The target is a MerR-like DNA binding protein from Chitinophagaceae.

Target sequence: MPAELITVSEYCIHYHTDRAFIDALEQNGLITLTLVEEERFIPYDQLEELEWYSRLHRDLELNLEGIDVVRNLLQKIKSMQDHIRELEARLTQLRY

Starting nanobody, numbered sequentially along the chain: EVQLVESGGGLVQAGGSLRLSCVASGINNGLIYMAWYRQPPGNERDWVATIFLDKLLYADSVKGRFTVSRDNAKNTLYLQMNSLEPEDTATYYCWDEVEKIWGQGTLVTVSS

The predicted pose of the binder on its target:
């Protein structure tokens, strides 16, 4: 159960992010907002991923589908780099 | 080990120039998506510039004065800072968006 929440308004002010972008992420199922009384909140466990989308939005002039593709490709590149480092470490152990 | 190490900071007079370097170790992505941030004393870390493939972006406060670049042969990201102002005083950090890691930072002090 999430213990911490931040309002969409606070996030948009602090990170200079357009509210319409946050709304689009929710509409496409990329984030989940929590309604408490009359306020929409971003659970803290989604904040890191939302910040990632926000950086991509700042850095790219792509629609949301394009941003999501780029995010997934960056994730794949990271995984491939991690795998390469693992293999290099195993080769070092075998060098004897 | 994956790490980023910034250097090139120091004390400089207003109007002066500095070039910061960020050397990447254990990173084989070609520095395809990198950024510079800065943290002024007593403040939060602010975005300064991004290089993503061939696309360059800058915060309004540094546009026209700062230039980001990379040298893949040296696995190094650069920030050329010209026309420095006292408000540019900060610890500068590089960020790798693929690896999700920060450097340790390099202090830039601009005196009037």
């Amino acid at each position: 159960m999430p213990a911490e929440l931040i309002t969409v308004s606070e996030y948009c002010i602090h990170y200079h992010t357009d509210r319409a972008f946050i709304d689009a992420l929710e509409q496409n199922g990329l984030i989940t907002l929590t309604l408490v009384e009359e306020e929409r909140f971003i659970p803290y466990d989604q904040l890191e991923e939302l910040e990632w989308y926000s950086r991509l939005h700042r850095d790219l002039e792509l629609n949301l589908e394009g941003i999501d593709v780029v995010r997934n490709l960056l994730q794949k590149i990271k995984s491939m780099q991690d795998h390469i480092r693992e293999l290099e470490a195993r080769l070092t152990q075998l060098r004897y | 080990e994956v790490q980023l190490v910034e250097s090139g900071g120091g004390l400089v007079q207003a109007g002066g120039s500095l070039r910061l370097s960020c050397v990447a170790s254990g990173i084989n992505n070609g520095l395809i998506y990198m950024a510079w941030y800065r943290q002024p004393p007593g403040n939060e870390r602010d975005w300064v510039a991004t290089i993503f493939l061939d696309k360059l972006l800058y915060a309004d406060s540094v546009k026209g004065r700062f230039t980001v670049s990379r040298d893949n042969a040296k696995n190094t990201l650069y920030l050329q800072m010209n026309s420095l102002e006292p408000e540019d005083t900060a610890t500068y950090y590089c960020w790798d968006e693929v690896e999700k890691i920060w450097g340790q930072g390099t202090l830039v002090t601009v005196s009037s």

Every structure and binding effect described here is computed rather than measured.

## Variant 1

Changing binder tyrosine 33 to proline and methionine 34 to alanine gives a predicted gain. Tyr33 lay against target Leu56, Asp59 and Leu74 and hydrogen bonded to Asp59. Pro33, in CDR1, sits on target Trp52 and Leu74, while position 34 makes no stable contact either way. The binder shifts and its Phe52 also reaches target Trp52, so the compact proline may allow closer seating. This becomes the working design.

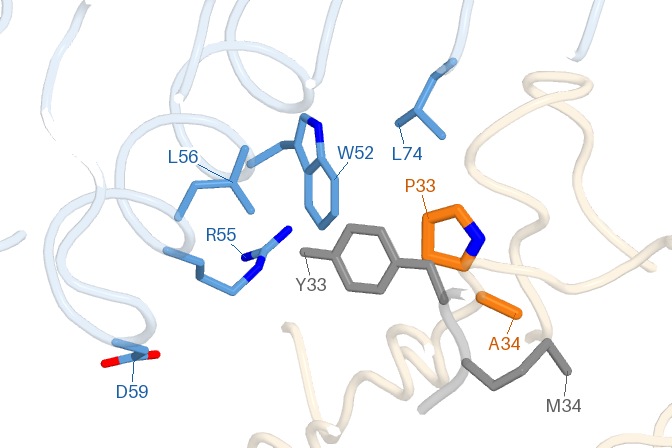
Tyrosine 33 to proline and methionine 34 to alanine near target Trp52, Asp59 and Leu74, with old side chains gray, new ones orange and target residues blue. Dashes in these pictures mark polar contacts in a single prediction; the discussion ignores those that don't recur across predictions.

## Variant 2

Binder phenylalanine 52 to tryptophan with valine 98 to leucine produces a large predicted loss. Phe52, in CDR2, covered target Trp52, Leu56 and Val70, and Val98, in CDR3, met target Leu74, Ile77 and Lys78. The variant cannot be placed reliably, so contacts offer no explanation.

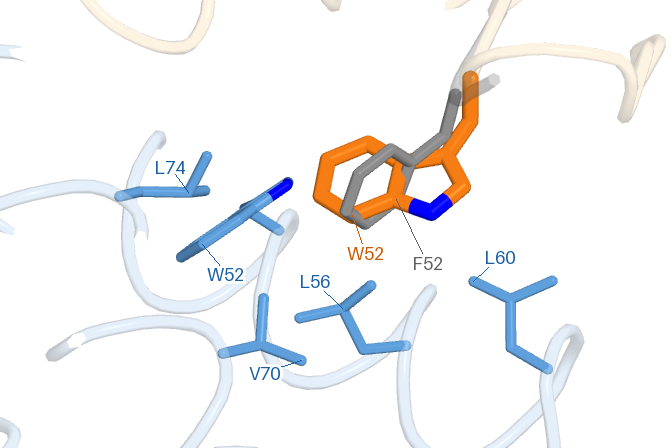
Phenylalanine 52 to tryptophan beside target Trp52, Leu56 and Val70.

## Variant 3

With asparagine 28 to arginine and glutamate 99 to aspartate, the binder comes out behind in the prediction. Arg28 turns a glancing contact with target Glu88 into a salt bridge. Asp99 keeps the salt bridges to target Lys78 and Arg85, but loses packing on Lys78 and a hydrogen bond to target Gln81, perhaps through its shorter reach.

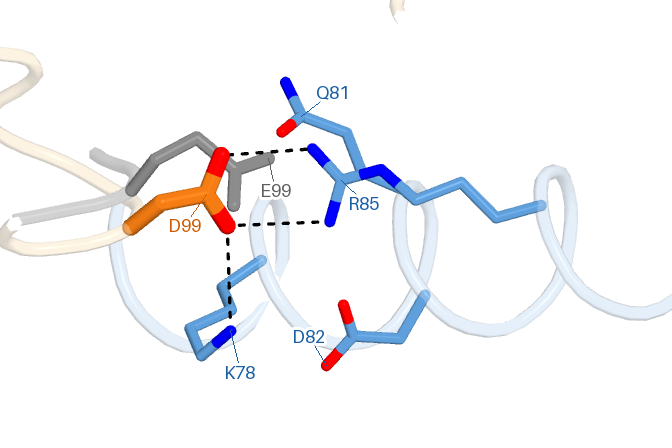
Glutamate 99 to aspartate among target Lys78, Gln81, Asp82 and Arg85.

## Variant 4

Combining binder phenylalanine 52 to tryptophan, leucine 57 to phenylalanine and valine 98 to leucine brings a large predicted loss. Leu57 had rested on target Asp59 and Leu60. Adding a ring there does not rescue the pair from variant 2, and again no dependable pose emerges.

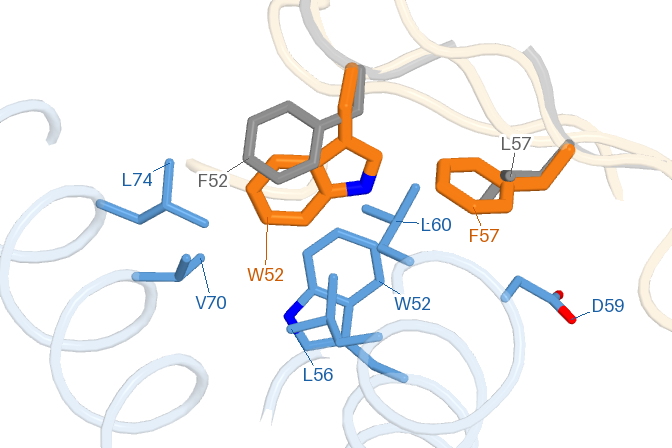
Phenylalanine 52 to tryptophan and leucine 57 to phenylalanine, overlaid on the earlier pose near target Trp52, Asp59 and Leu60.

## Variant 5

Binder asparagine 28 to tyrosine and proline 33 to tyrosine come out far behind in the prediction. Tyr28 gains packing on target Ile84 and a backbone hydrogen bond to target Gln81. Tyr33 recovers its bond to target Asp59, but it and binder Phe52 both lose target Trp52, suggesting that covering this ring matters more.

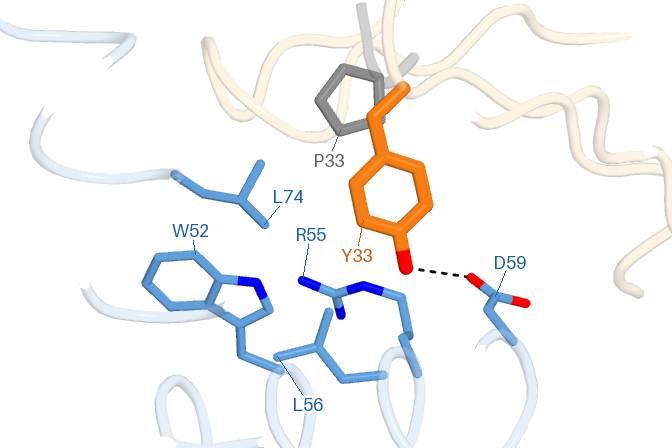
Proline 33 to tyrosine near target Trp52, Leu56, Asp59 and Leu74.

## Variant 6

A predicted loss follows binder glycine 26 to tyrosine, isoleucine 27 to valine and glutamate 97 to arginine. Tyr26 only grazes target Arg85, as glycine did, and Val27 withdraws somewhat from target Gln81. Arg97 gives up a hydrogen bond to target Trp52 and pairs with target Glu48, but its charge lies near target Arg55, which may offset that salt bridge.

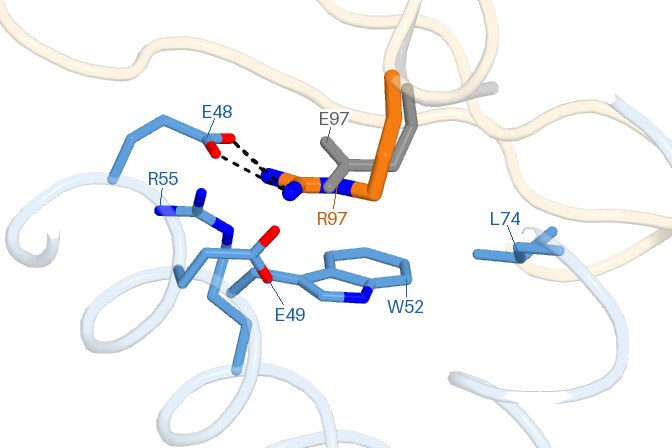
Glutamate 97 to arginine among target Glu48, Trp52 and Arg55.

## Variant 7

Binder isoleucine 32 to asparagine, phenylalanine 52 to tryptophan and glutamate 97 to methionine come out ahead in the prediction. Asn32 hydrogen bonds to target Gln81, where isoleucine had no lasting contact. The broader ring at 52 adds target Leu60 to its hydrophobic partners. Met97 lies against target Glu49 and Trp52, removing a negative charge from an acidic neighborhood. Their separate contributions are unknown, and all three enter the working design.

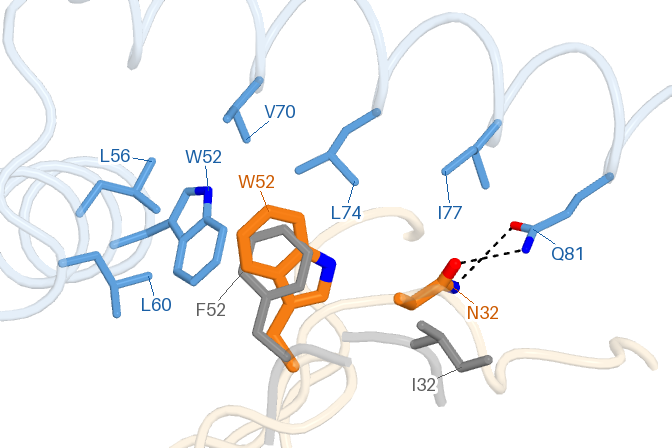
Phenylalanine 52 to tryptophan and isoleucine 32 to asparagine, with target Trp52, Leu60, Val70 and Gln81.

## Variant 8

Substituting binder proline 33 to isoleucine and methionine 97 to valine gives a large predicted loss. Ile33 keeps target Leu74 but leaves target Trp52. Val97 bonds to that tryptophan through the backbone but no longer reaches target Glu49. The binder moves and its Asn32 loses target Gln81, so these branched side chains may disturb the seating.

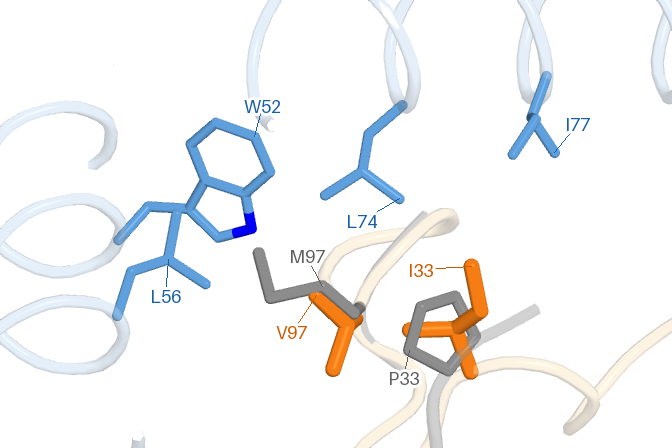
Methionine 97 to valine and proline 33 to isoleucine near target Trp52 and Leu74, with the old binder overlaid on the new pose.

## Variant 9

With asparagine 28 to isoleucine and proline 33 to phenylalanine, the binder falls far behind in the prediction. Phe33 trades target Trp52 for Ile77. Position 28 loses a backbone hydrogen bond to target Gln81, and binder Asn32 loses its bond too, possibly because the ring displaces CDR1.

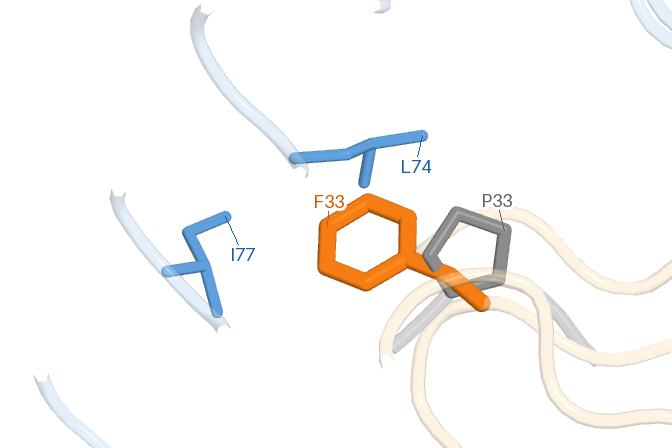
Proline 33 to phenylalanine beside target Leu74 and Ile77, with the old binder overlaid on the new pose.

## Variant 10

Binder leucine 57 to phenylalanine and valine 98 to leucine yield a predicted gain. Phe57 adds target Leu60 to contacts with Arg55 and Asp59, and Leu98 adds target Ile77 to Leu74 and Lys78. Both regain hydrophobic contacts lost in variant 7 and join the working design. The result differs from variant 4 only by binder Asn32 and Met97, so the effect of the larger side chains appears to depend on one or both.

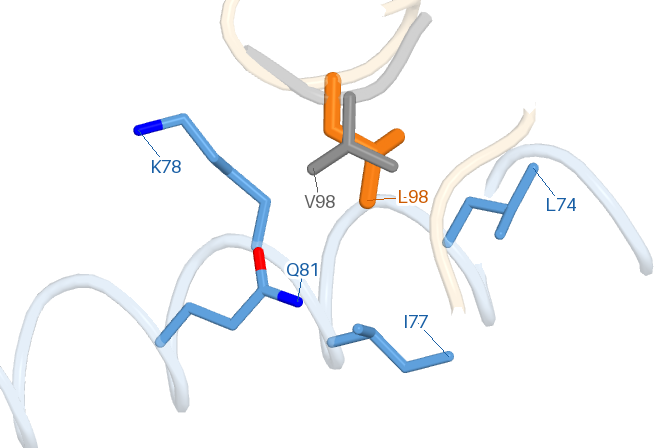
Valine 98 to leucine against target Leu74, Ile77 and Lys78.

## Variant 11

Binder glycine 26 to glutamine and lysine 55 to tyrosine leave the prediction essentially unchanged. Gln26 makes fuller contact with target Arg85, and Tyr55 rests on target Leu60 as lysine did. Binder Trp52 loses target Leu56 and Leu60, which may cancel any benefit. Neither substitution is kept.

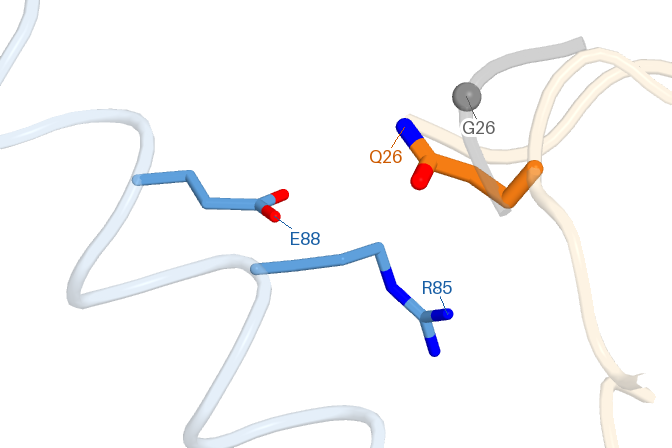
Glycine 26 to glutamine near target Arg85 and Glu88, with the old binder overlaid on the new pose.

## Variant 12

With isoleucine 27 to tyrosine and glutamate 99 to aspartate, the binder comes out level in the prediction. Tyr27 keeps target Gln81, adding target Ile84 and a backbone hydrogen bond to target Arg85. Asp99 loses packing on target Lys78 but retains both salt bridges, so either acid may serve here. The working design stays as it is.

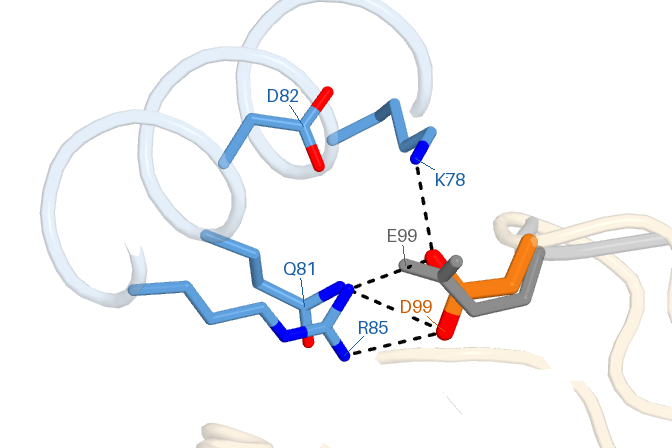
Glutamate 99 to aspartate beside target Lys78, Asp82 and Arg85.

## Variant 13

A large predicted loss accompanies binder glycine 26 to alanine and asparagine 32 to leucine. Ala26 gains packing on target Arg85, while Leu32 settles on target Ile77. Leucine's side chain cannot hydrogen bond to target Gln81, and binder Ile27 also loses that residue, suggesting that Asn32 helps anchor the loop.

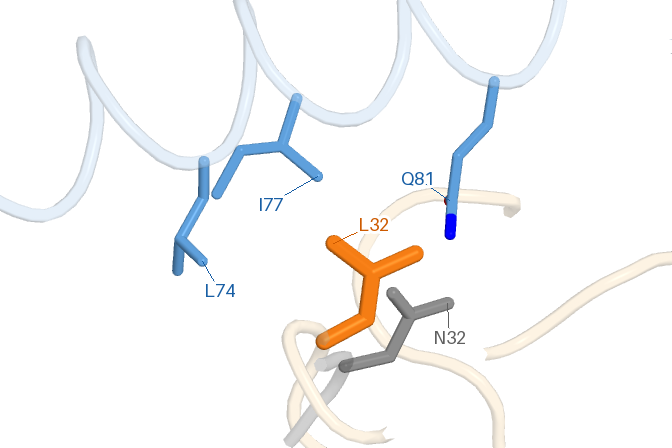
Asparagine 32 to leucine near target Ile77 and Gln81.

## Variant 14

Binder asparagine 32 to threonine, proline 33 to tyrosine and phenylalanine 57 to asparagine land far behind in the prediction. The original residues contacted target Gln81, Trp52 and Leu60, respectively. Without a credible pose, the loss cannot be traced to any one of these sites.

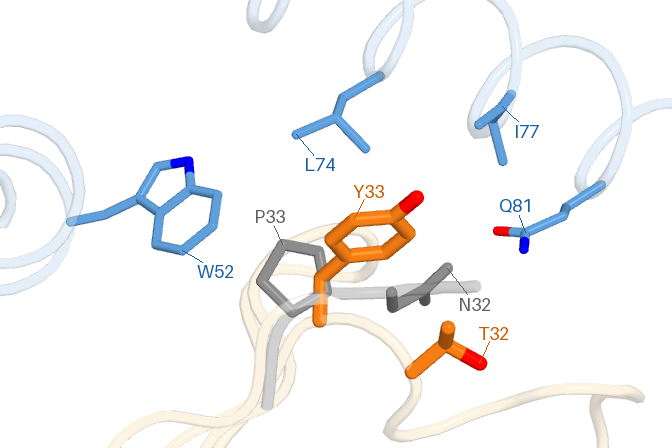
Proline 33 to tyrosine and asparagine 32 to threonine, overlaid on the earlier pose near target Trp52, Leu74 and Gln81.

## Variant 15

Changing binder isoleucine 27 to glutamine, asparagine 32 to threonine and lysine 100 to alanine gives a large predicted loss. Lys100 only brushed target Glu49, whereas Ile27 and Asn32 both engaged target Gln81. Disturbing that pair is a plausible cause, though the pose is too uncertain to tell.

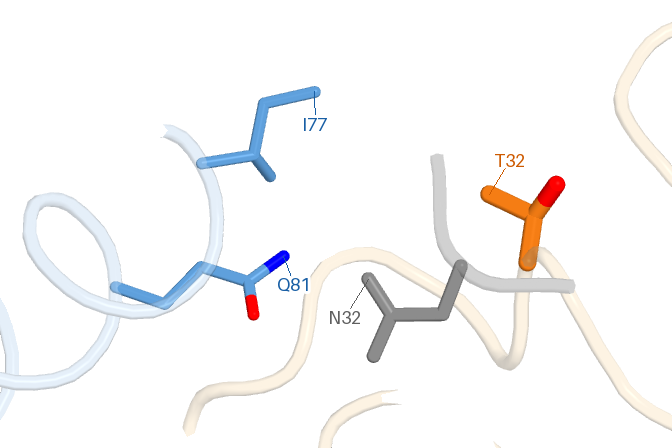
Asparagine 32 to threonine, overlaid on the earlier pose near target Ile77 and Gln81.

## Variant 16

Binder threonine 50 to valine plus leucine 98 to tryptophan comes out far behind in the prediction. Thr50 touched target Trp52, and Leu98 fitted against target Leu74, Ile77 and Lys78. Tryptophan may be too bulky for that spot, but there is no reliable pose to check.

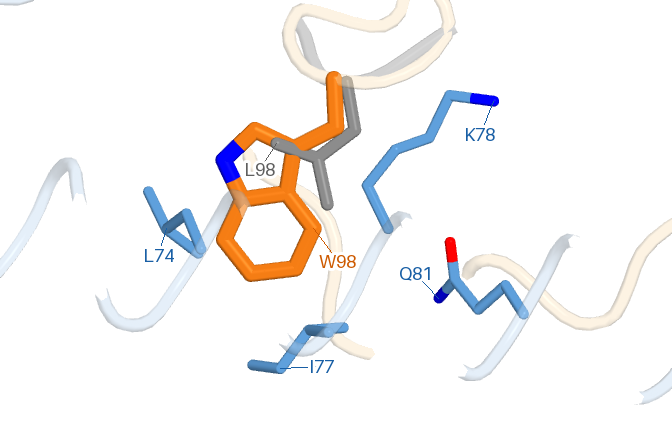
Leucine 98 to tryptophan, overlaid on the earlier pose near target Leu74, Ile77 and Lys78.

## Variant 17

Together, binder threonine 50 to valine, phenylalanine 57 to histidine and glutamate 99 to tyrosine cause a large predicted loss. Val50 loses target Trp52, and His57 hydrogen bonds to target Asp59 but leaves Arg55 and Leu60. Tyr99 replaces an unfavorable like-charge approach to target Asp82 with a hydrogen bond, yet forfeits both salt bridges. The new bonds apparently cannot compensate.

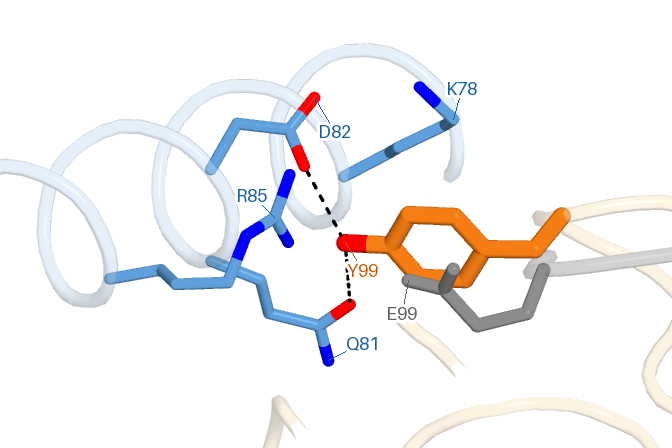
Glutamate 99 to tyrosine among target Lys78, Asp82 and Arg85.

## Variant 18

Binder asparagine 32 to histidine and proline 33 to tryptophan drop far behind in the prediction. His32 loses the bond to target Gln81 and finds no stable partner. Trp33 exchanges target Trp52 for Ile77, as phenylalanine did, and the binder shifts. This part of CDR1 seems to have little room for large rings.

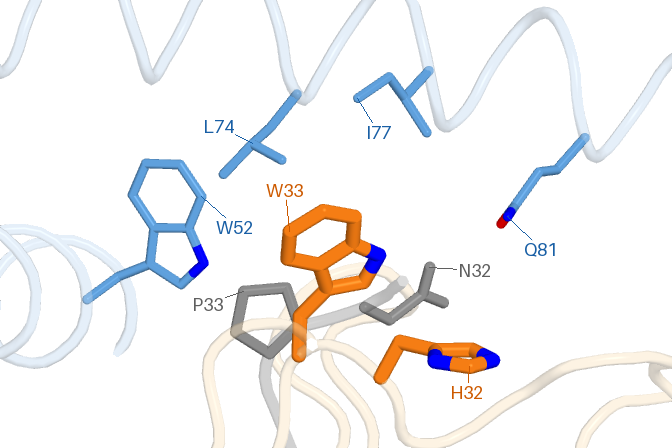
Proline 33 to tryptophan and asparagine 32 to histidine near target Trp52, Ile77 and Gln81.

## Variant 19

Binder phenylalanine 57 to tyrosine with leucine 98 to phenylalanine gives a large predicted loss. One substitution adds a hydroxyl to the ring that lay on target Leu60, and the other puts a ring where leucine met target Leu74 and Ile77. Crowding is possible, but no trustworthy pose shows the cause.

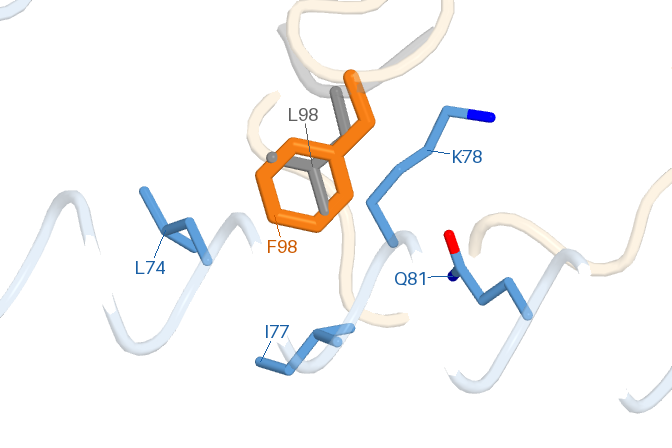
Leucine 98 to phenylalanine, overlaid on the earlier pose near target Leu74, Ile77 and Lys78.

## The resulting design

Variant 10 is the best overall, far ahead of the start in the prediction and with a confidently modelled interface. It carries Asn32, Pro33, Ala34, Trp52, Phe57, Met97 and Leu98.

Final sequence: EVQLVESGGGLVQAGGSLRLSCVASGINNGLNPAAWYRQPPGNERDWVATIWLDKLFYADSVKGRFTVSRDNAKNTLYLQMNSLEPEDTATYYCWDMLEKIWGQGTLVTVSS

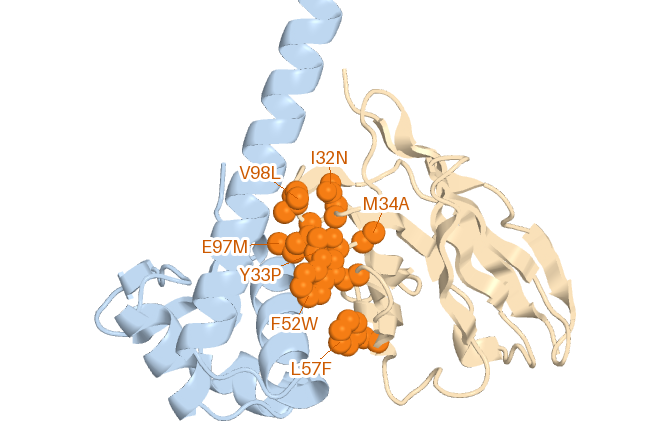
The final complex, with the target pale blue, the binder pale orange and side chains that differ from the start as orange spheres.

## What the target wants

The predictions favor covering the helical surface formed by target Trp52, Leu56, Leu60, Val70, Leu74 and Ile77 with nonpolar side chains of fitting size. On the binder, that means compact proline at 33, broad tryptophan at 52, phenylalanine at 57, flexible methionine at 97 and leucine at 98, with Thr50 also touching target Trp52. Around this core, they favor binder Asn32 hydrogen bonding to target Gln81, and an acid at binder position 99 pairing with target Lys78 and Arg85.

They disfavor variants with larger residues at binder position 33, aromatic rings at 98, arginine at 97, or replacements for Asn32, Thr50 or Phe57. Extra contacts from binder positions 26 to 28 bring no net predicted gain. Because substitutions were always tested in groups, these preferences are inferences, and they depend on context: binder Trp52, Phe57 and Leu98 come out ahead together only with Asn32 and Met97 in place.